# Side-chain preferences of a nanobody against a DUF3717 protein

A helix-borne tryptophan marks the site considered here on a DUF3717 domain-containing protein from Burkholderiaceae. Nearby lie a tyrosine, an aspartate, two glycines and several aliphatic side chains. The binder is a 125-residue nanobody (VHH). All structures are generated by a model, and effects on binding are predicted by scoring them, not measured.

Target sequence: MSTFTIADLEVAINHCLARQPSETNCLPSDASKLGDVYGSMIWAKQDSRSIETLSVDEQAAFIRWRII

Starting nanobody: EVQLQASGGGFVQPGGSLRLSCAASGYTSSVILIGWFRQAPGKEREFVSAINSFGGSGTYYADSVKGRFTISRDNSKNTVYLQMNSLRAEDTATYYCAPAGLRGGSGFYASDDYWGQGTQVTVSS

The predicted pose of the binder on its target:
């Protein structure tokens, strides 16, 4: 069982954006998925969350961009 | 750095509608959520609505506006909209758009450093 915090998620999102920088409204699909996870955590006032609770695509996106 | 400019305010009668615009300029990839906030004279700033700035489906609304306001994004114009329907006198305020959730974990919050000029919405007969 592996948990991550909102801060871990912010790091992953920023890592993704640095690799595929935005030019106007063209955002990577991974950033879109992780942005939805981020908003849902803030809305639910969750500071941390288990990776297992993410969808398969969300888990893949987070693992691709997280920094350990 | 990102700059967010709110516009589209005005005077409307109760029950009326307005559409606010939030135009982003500069590099916006570090802003995860864009939000609308409002402040009436003598009151604290309050959260209104937020949206995922990366084109996802995440939208969020304060209970006081849910069902009446709709936030949306036009990816081609780098602009976020707030459609306000069924307006009430209590909605009278200066409306601001700003990055939301920038400092993790504390709910939808906008730093004072990002508050721009805002746009006035006045609901009065």
């Amino acid at each position: 069982m592996s948990t991550f915090t909102i801060a871990d998620l912010e790091v992953a999102i920023n890592h993704c954006l640095a690799r595929q920088p935005s030019e106007t409204n063209c955002l990577p699909s991974d950033a879109s998925k992780l942005g939805d996870v981020y908003g849902s955590m803030i809305w639910a006032k969750q500071d941390s969350r288990s990776i297992e609770t993410l969808s398969v695509d969300e888990q893949a996106a987070f693992i691709r961009w997280r920094i350990i | 750095e990102v700059q967010l400019q709110a516009s589209g305010g005005g005077f409307v009668q109760p029950g009326g509608s307005l559409r606010l615009s939030c135009a982003a300029s500069g590099y916006t990839s570090s802003v995860i959520l864009i939000g609308w906030f409002r402040q009436a004279p003598g009151k604290e700033r309050e959260f209104v609505s937020a949206i995922n700035s990366f084109g996802g489906s995440g939208t969020y609304y304060a209970d006081s506006v849910k069902g009446r306001f709709t936030i949306s994004r036009d990816n081609s114009k780098n602009t976020v909209y707030l459609q306000m329907n069924s307006l009430r006198a209590e909605d009278t305020a200066t409306y601001y758009c700003a990055p939301a959730g920038l400092r993790g974990g504390s709910g939808f919050y906008a730093s004072d450093d990002y508050w721009g000029q805002g746009t006035q919405v006045t609901v009065s007969s």

Numbering is sequential along each chain and follows no antibody scheme. Each design mutates the parent, meaning the best nanobody so far.

At the start, the nanobody's CDR1 loop lies against target I13, L17, Y38 and G39. CDR2 hydrogen-bonds to target S32 and D36 and covers an adjoining nonpolar patch. Framework Y60 and CDR3 F108 both meet the target's tryptophan, W43.

## The three loops and the nonpolar surface

Design 1 combines two CDR1 mutations, S29F and I32H. In the parent, S29 rests against target L17, and I32 against target I13 and Y38. The result is a far poorer predicted binder, with no reliable placement on the target. A polar imidazole may suit the I13 and Y38 surface badly, or phenylalanine may crowd L17, but the two effects cannot be separated.

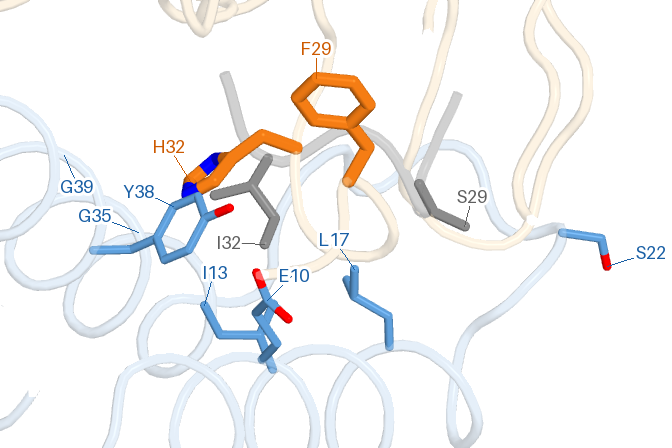
S29F and I32H near target I13, L17 and Y38, with old side chains gray, new ones orange and target residues blue. Each close-up shows one of several predicted models, with close polar atoms joined by dashes; a bond that most other predictions lack is treated as absent in the text.

Design 2 carries G101I in CDR3, where the glycine only grazes target Y38 and I42. By the score it is inferior to the parent. Its position on the target is uncertain, so new contacts cannot be assigned. Although the neighbors are hydrophobic, isoleucine may be too large for the space.

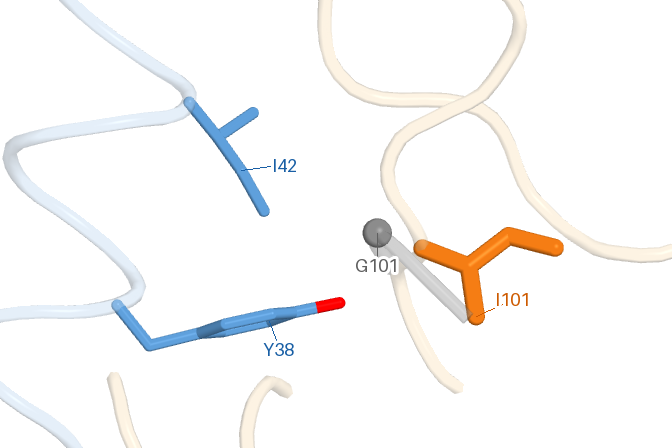
G101I, overlaid on the parent's pose, beside target Y38 and I42.

Design 3 makes F54M and S57R in CDR2. F54 covers target I13, L17, L27 and A31, while S57 hydrogen-bonds to target D36 through both backbone and side chain. This pair gives a poorer predicted binder, without a dependable pose. Arginine could in principle pair with aspartate, but it probably cannot reproduce serine's short-range geometry. The methionine may also contribute.

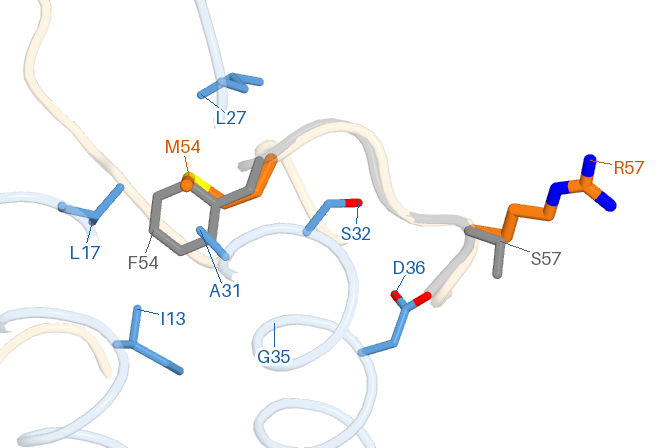
F54M and S57R with target I13, L17, L27, A31 and D36.

Design 4 pairs F54L, at the same nonpolar patch, with G104I at a CDR3 position that has no persistent target contact. It is superior by the score and becomes the parent. L54 touches target L17 and A31, a smaller footprint than phenylalanine's, and the backbone hydrogen bond from binder G56 to target S32 is lost. I104 finds no steady partner. These contacts do not explain the gain, which could come from either mutation.

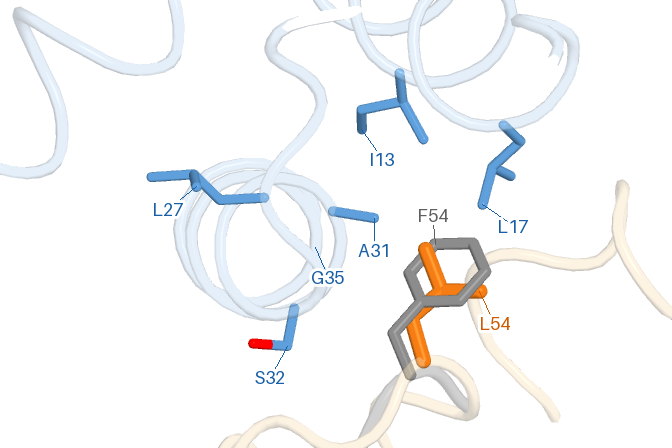
F54L among target I13, L17, L27 and A31.

## CDR1 and the glycines of CDR2

Design 5 introduces S30T and G58Y. S30 in CDR1 lightly touches target N14 and L17, and the backbone of G58 in CDR2 hydrogen-bonds to target D36. The variant is a poorer predicted binder. T30 brushes only N14, while Y58 keeps the backbone bond and adds packing against D36. That extra contact may be outweighed by the cost of replacing a flexible glycine, although the threonine could also be responsible.

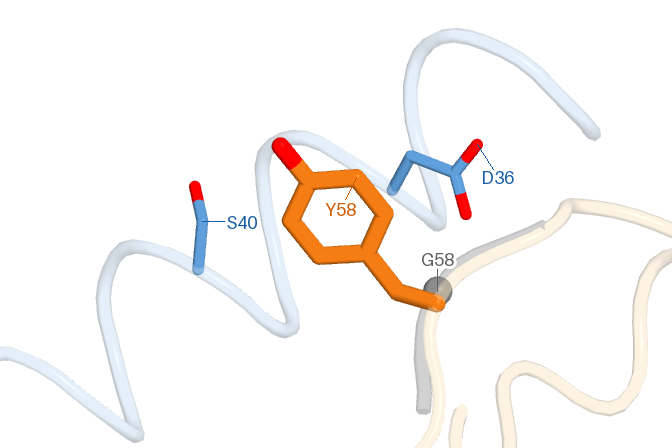
G58Y beside target D36 and S40.

In design 6, I32V shortens the side chain lying against target I13 and Y38, and G55S replaces a CDR2 glycine that skims target S32. The score places this design far below the parent, and no convincing complex emerges. Valine may leave a nonpolar gap, while serine may disturb a turn that depends on glycine's backbone freedom.

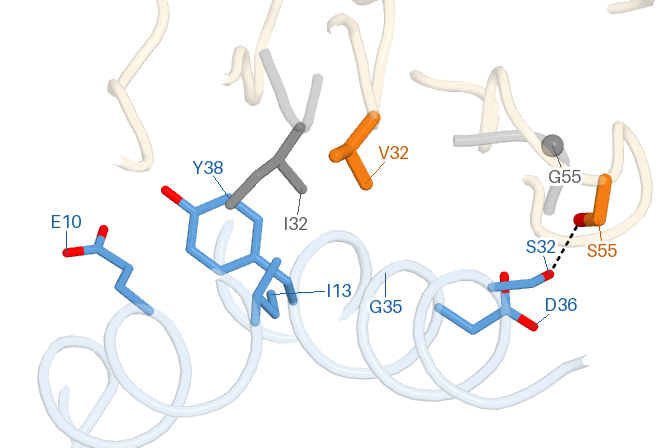
I32V and G55S with target I13, S32, D36 and Y38.

Design 7 changes the same isoleucine alone, with I32A removing most of the side chain that meets target I13 and Y38. It is a much poorer predicted binder and cannot be placed with confidence. Here the loss belongs to position 32, which suggests that isoleucine's packing helps anchor CDR1.

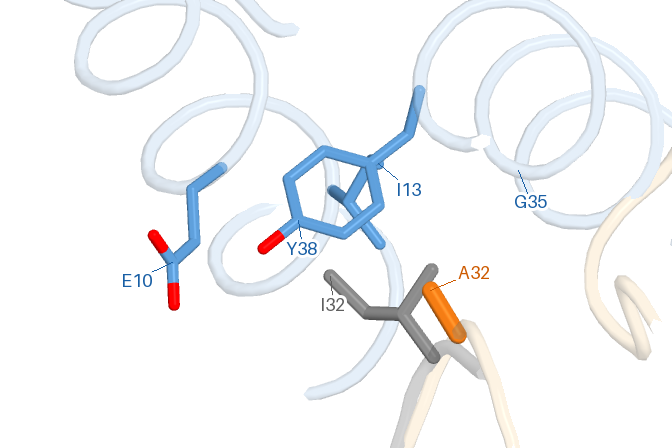
I32A, overlaid on the parent's pose, near target I13 and Y38.

Design 8 is another single mutation, G55L, at the glycine in marginal contact with target S32. It proves far inferior by the score, and its binding geometry is unresolved. So slight a contact is unlikely to account for the loss. More plausibly, the CDR2 turn needs a conformation or a close approach that a side chain hinders.

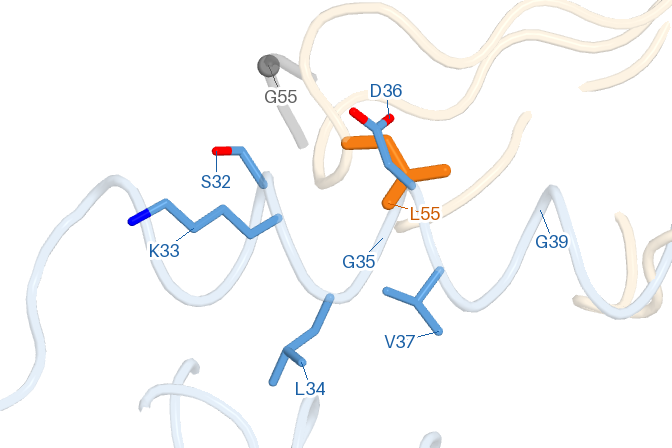
G55L, overlaid on the parent's pose, near target S32, G35 and D36.

## CDR3, CDR1 and the surface around target Y38 and I42

Design 9 alters adjacent CDR3 residues through G101Q and L102W. G101 sits at the edge of target Y38 and I42, and L102 lies against target I6 and I42. A far poorer predicted binder results, with no trustworthy pose. Both replacements add bulk, so crowding near I42 is a reasonable inference, though neither can be singled out.

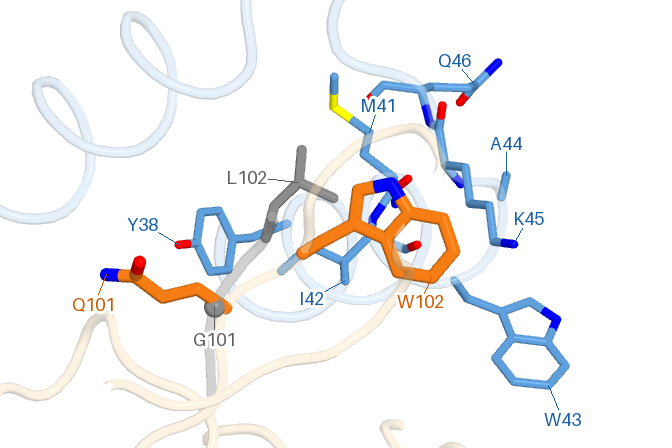
G101Q and L102W, overlaid on the parent's pose, near target Y38, I42 and W43.

Design 10 contains S106G and F108Y, also in CDR3. S106 makes glancing contact with target K45, whereas F108 presses against target I42 and W43. The design is inferior by the score. Neither G106 nor Y108 holds a steady target contact. Tyrosine's hydroxyl may be hard to accommodate on this nonpolar surface, or the additional glycine may loosen the loop.

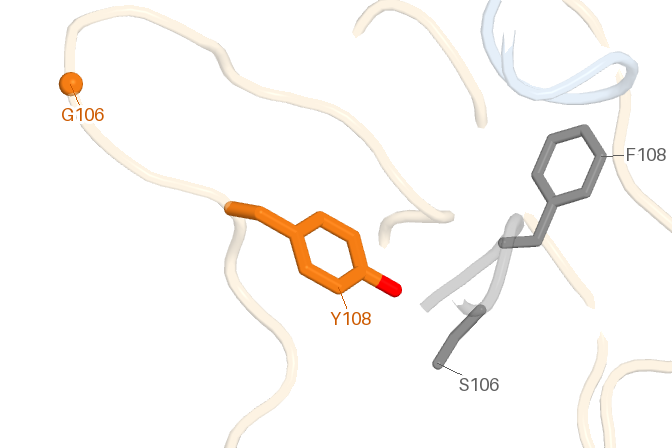
S106G and F108Y, with the parent overlaid on the variant's pose and no target residue near enough to draw.

Design 11 joins I32L in CDR1 to G105Q in CDR3. The isoleucine contacts target I13 and Y38, and the glycine just reaches target K45. This is a much poorer predicted binder, for which no pose is well supported. Leucine matches isoleucine in size and hydrophobicity but branches differently, so shape may matter at position 32. An effect of the glutamine cannot be excluded.

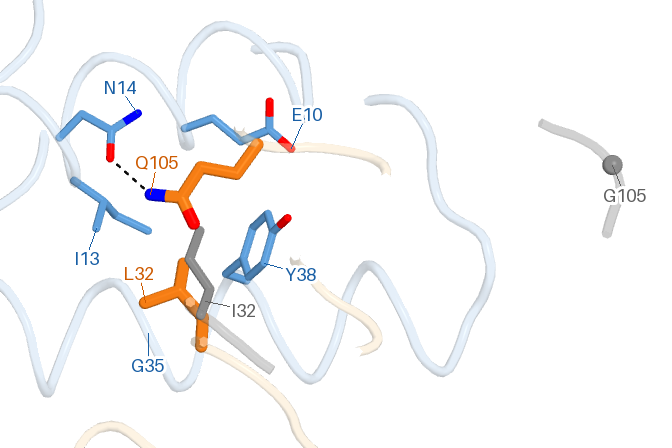
I32L and G105Q, with target E10, I13 and Y38.

Design 12 combines I32A, again at the contact with target I13 and Y38, with A100I at a CDR3 alanine that grazes Y38. It is far inferior by the score and lacks a reliable pose. Because I32A alone causes a large loss, little can be learned about A100I, except that adding bulk there does not rescue the design.

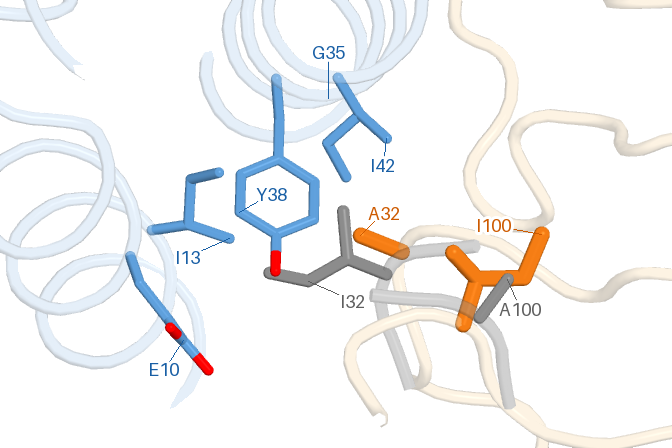
I32A and A100I, overlaid on the parent's pose, near target I13, Y38 and I42.

Design 13 carries only G101T, at the glycine bordering target Y38 and I42. It is a better predicted binder, and the mutation joins F54L and G104I in the parent. T101 touches the same residues just as lightly, so the contacts offer no clear explanation. A small, branched side chain may steady CDR3 while fitting where the larger isoleucine and glutamine may not.

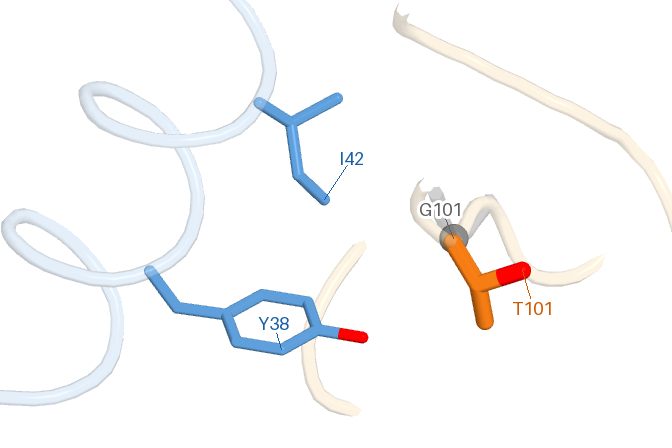
G101T beside target Y38 and I42.

Design 14 makes I34V and L102S. I34 in CDR1 has no lasting target contact, while L102 in the current parent meets target I6, I42 and D47. The variant is superior by the score, and both mutations are carried forward. V34 still lacks a steady target partner, and S102 retains I6 and I42 but no longer reaches D47. Withdrawing a greasy side chain from a carboxylate may help, as may a change in the nanobody's internal packing at position 34.

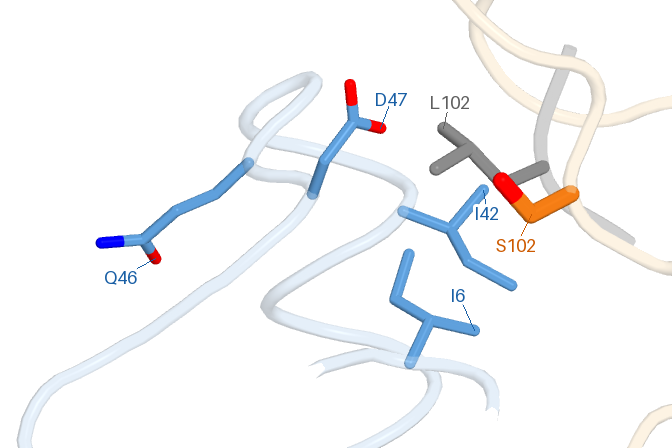
L102S with target I6, I42 and D47.

## CDR2 and CDR3 along the target helix bearing D36

Design 15 brings together N52S and S102M. N52 in CDR2 hydrogen-bonds to target D36 and the backbone of target S32, and lies over target G35. S102 contacts target I6 and I42. The outcome is a far poorer predicted binder whose placement is uncertain. Serine is probably too short to bridge asparagine's partners, and methionine may crowd the CDR3 contact.

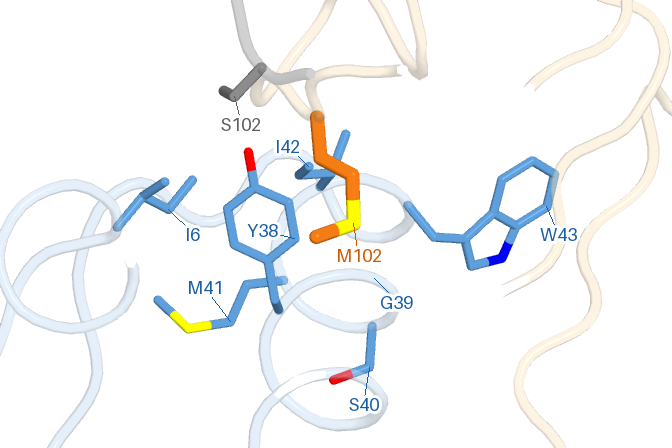
S102M, overlaid on the parent's pose, near target I6 and I42.

Design 16 applies S53D and T101L. Both original residues make only faint contact, S53 in CDR2 with target L27 and T101 with target Y38 and I42. By the score, the design is far inferior. The nanobody shifts, neither new residue keeps a steady contact, and binder S102 loses target I6. A charge beside L27 or excess bulk at position 101 could each drive the displacement.

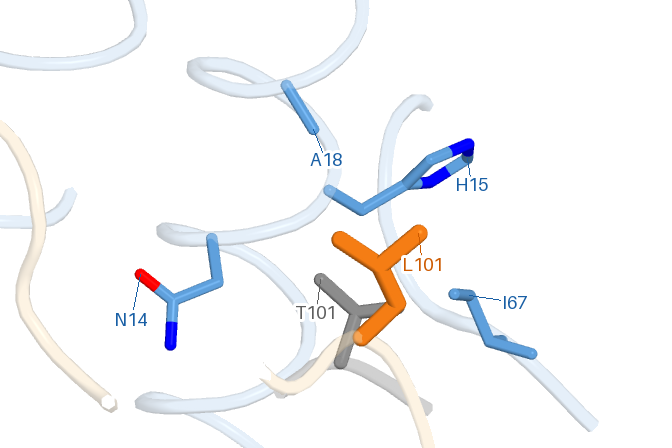
T101L, with the parent overlaid on the variant's pose and target N14, H15, A18 and I67 drawn.

Design 17 combines G55S and A100F. In this parent, G55 brushes target L27 and S32, and A100 brushes target Y38. The pair yields a much poorer predicted binder. In a shifted pose, S55 meets target S32 and hydrogen-bonds to D36, F100 contacts target I42 and forms a backbone hydrogen bond to Y38, and binder I32 gains target E10. However, binder S57 and G58 lose their backbone bonds to target D36, and binder Y60 loses its packing against target S40. The new contacts apparently fail to repay that disruption.

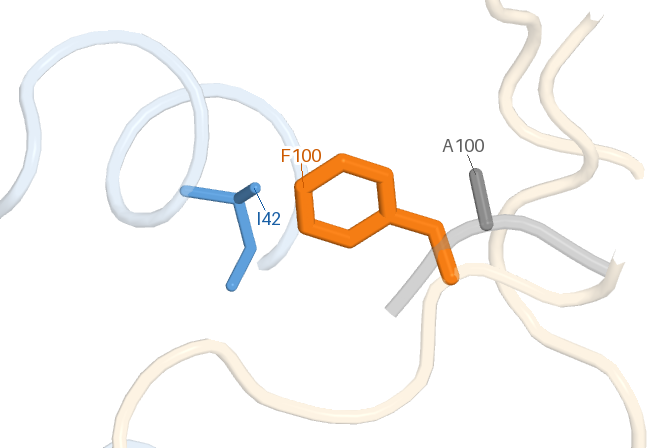
A100F beside target I42.

## The interface as a whole

The best nanobody is design 14, which carries I34V, F54L, G101T, L102S and G104I. It is a far better predicted binder than the starting sequence, and its modelled interface is moderately confident.

Final nanobody: EVQLQASGGGFVQPGGSLRLSCAASGYTSSVILVGWFRQAPGKEREFVSAINSLGGSGTYYADSVKGRFTISRDNSKNTVYLQMNSLRAEDTATYYCAPATSRIGSGFYASDDYWGQGTQVTVSS

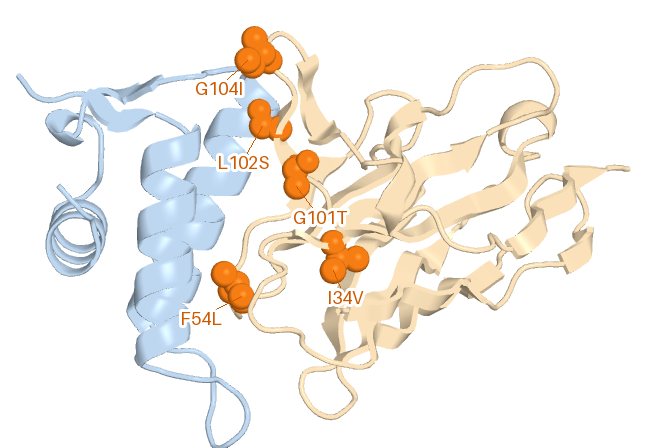
The final complex, with the target pale blue, the nanobody pale orange and side chains that differ from the start as orange spheres.

The predictions favor a compact polar center with well-fitted nonpolar contacts around it. At the center, binder N52, S57 and the backbone of G58 hydrogen-bond to target D36, with glycine preferred nearby at position 55. Binder Y60 bonds to the backbone of target D36 and S40 and lies against G39, S40 and W43, while binder L33 covers target Y38 and G39. Neither Y60 nor L33 is varied, so their importance is inferred from contacts alone.

Around that center, the predictions favor isoleucine at binder position 32 against target I13 and Y38, and phenylalanine at 108 against target G39, I42 and W43. They also favor small side chains near target I42, namely threonine at 101 and serine at 102, and leucine at 54, which in the final model touches target L17, L27 and A31. The evidence is most direct at positions 32, 55 and 101, where single mutations isolate the effect. The changes to avoid are replacing I32, adding a side chain at G55, placing bulky residues at positions 100 to 102, and trading the hydrogen bonds around target D36 for extra contacts elsewhere.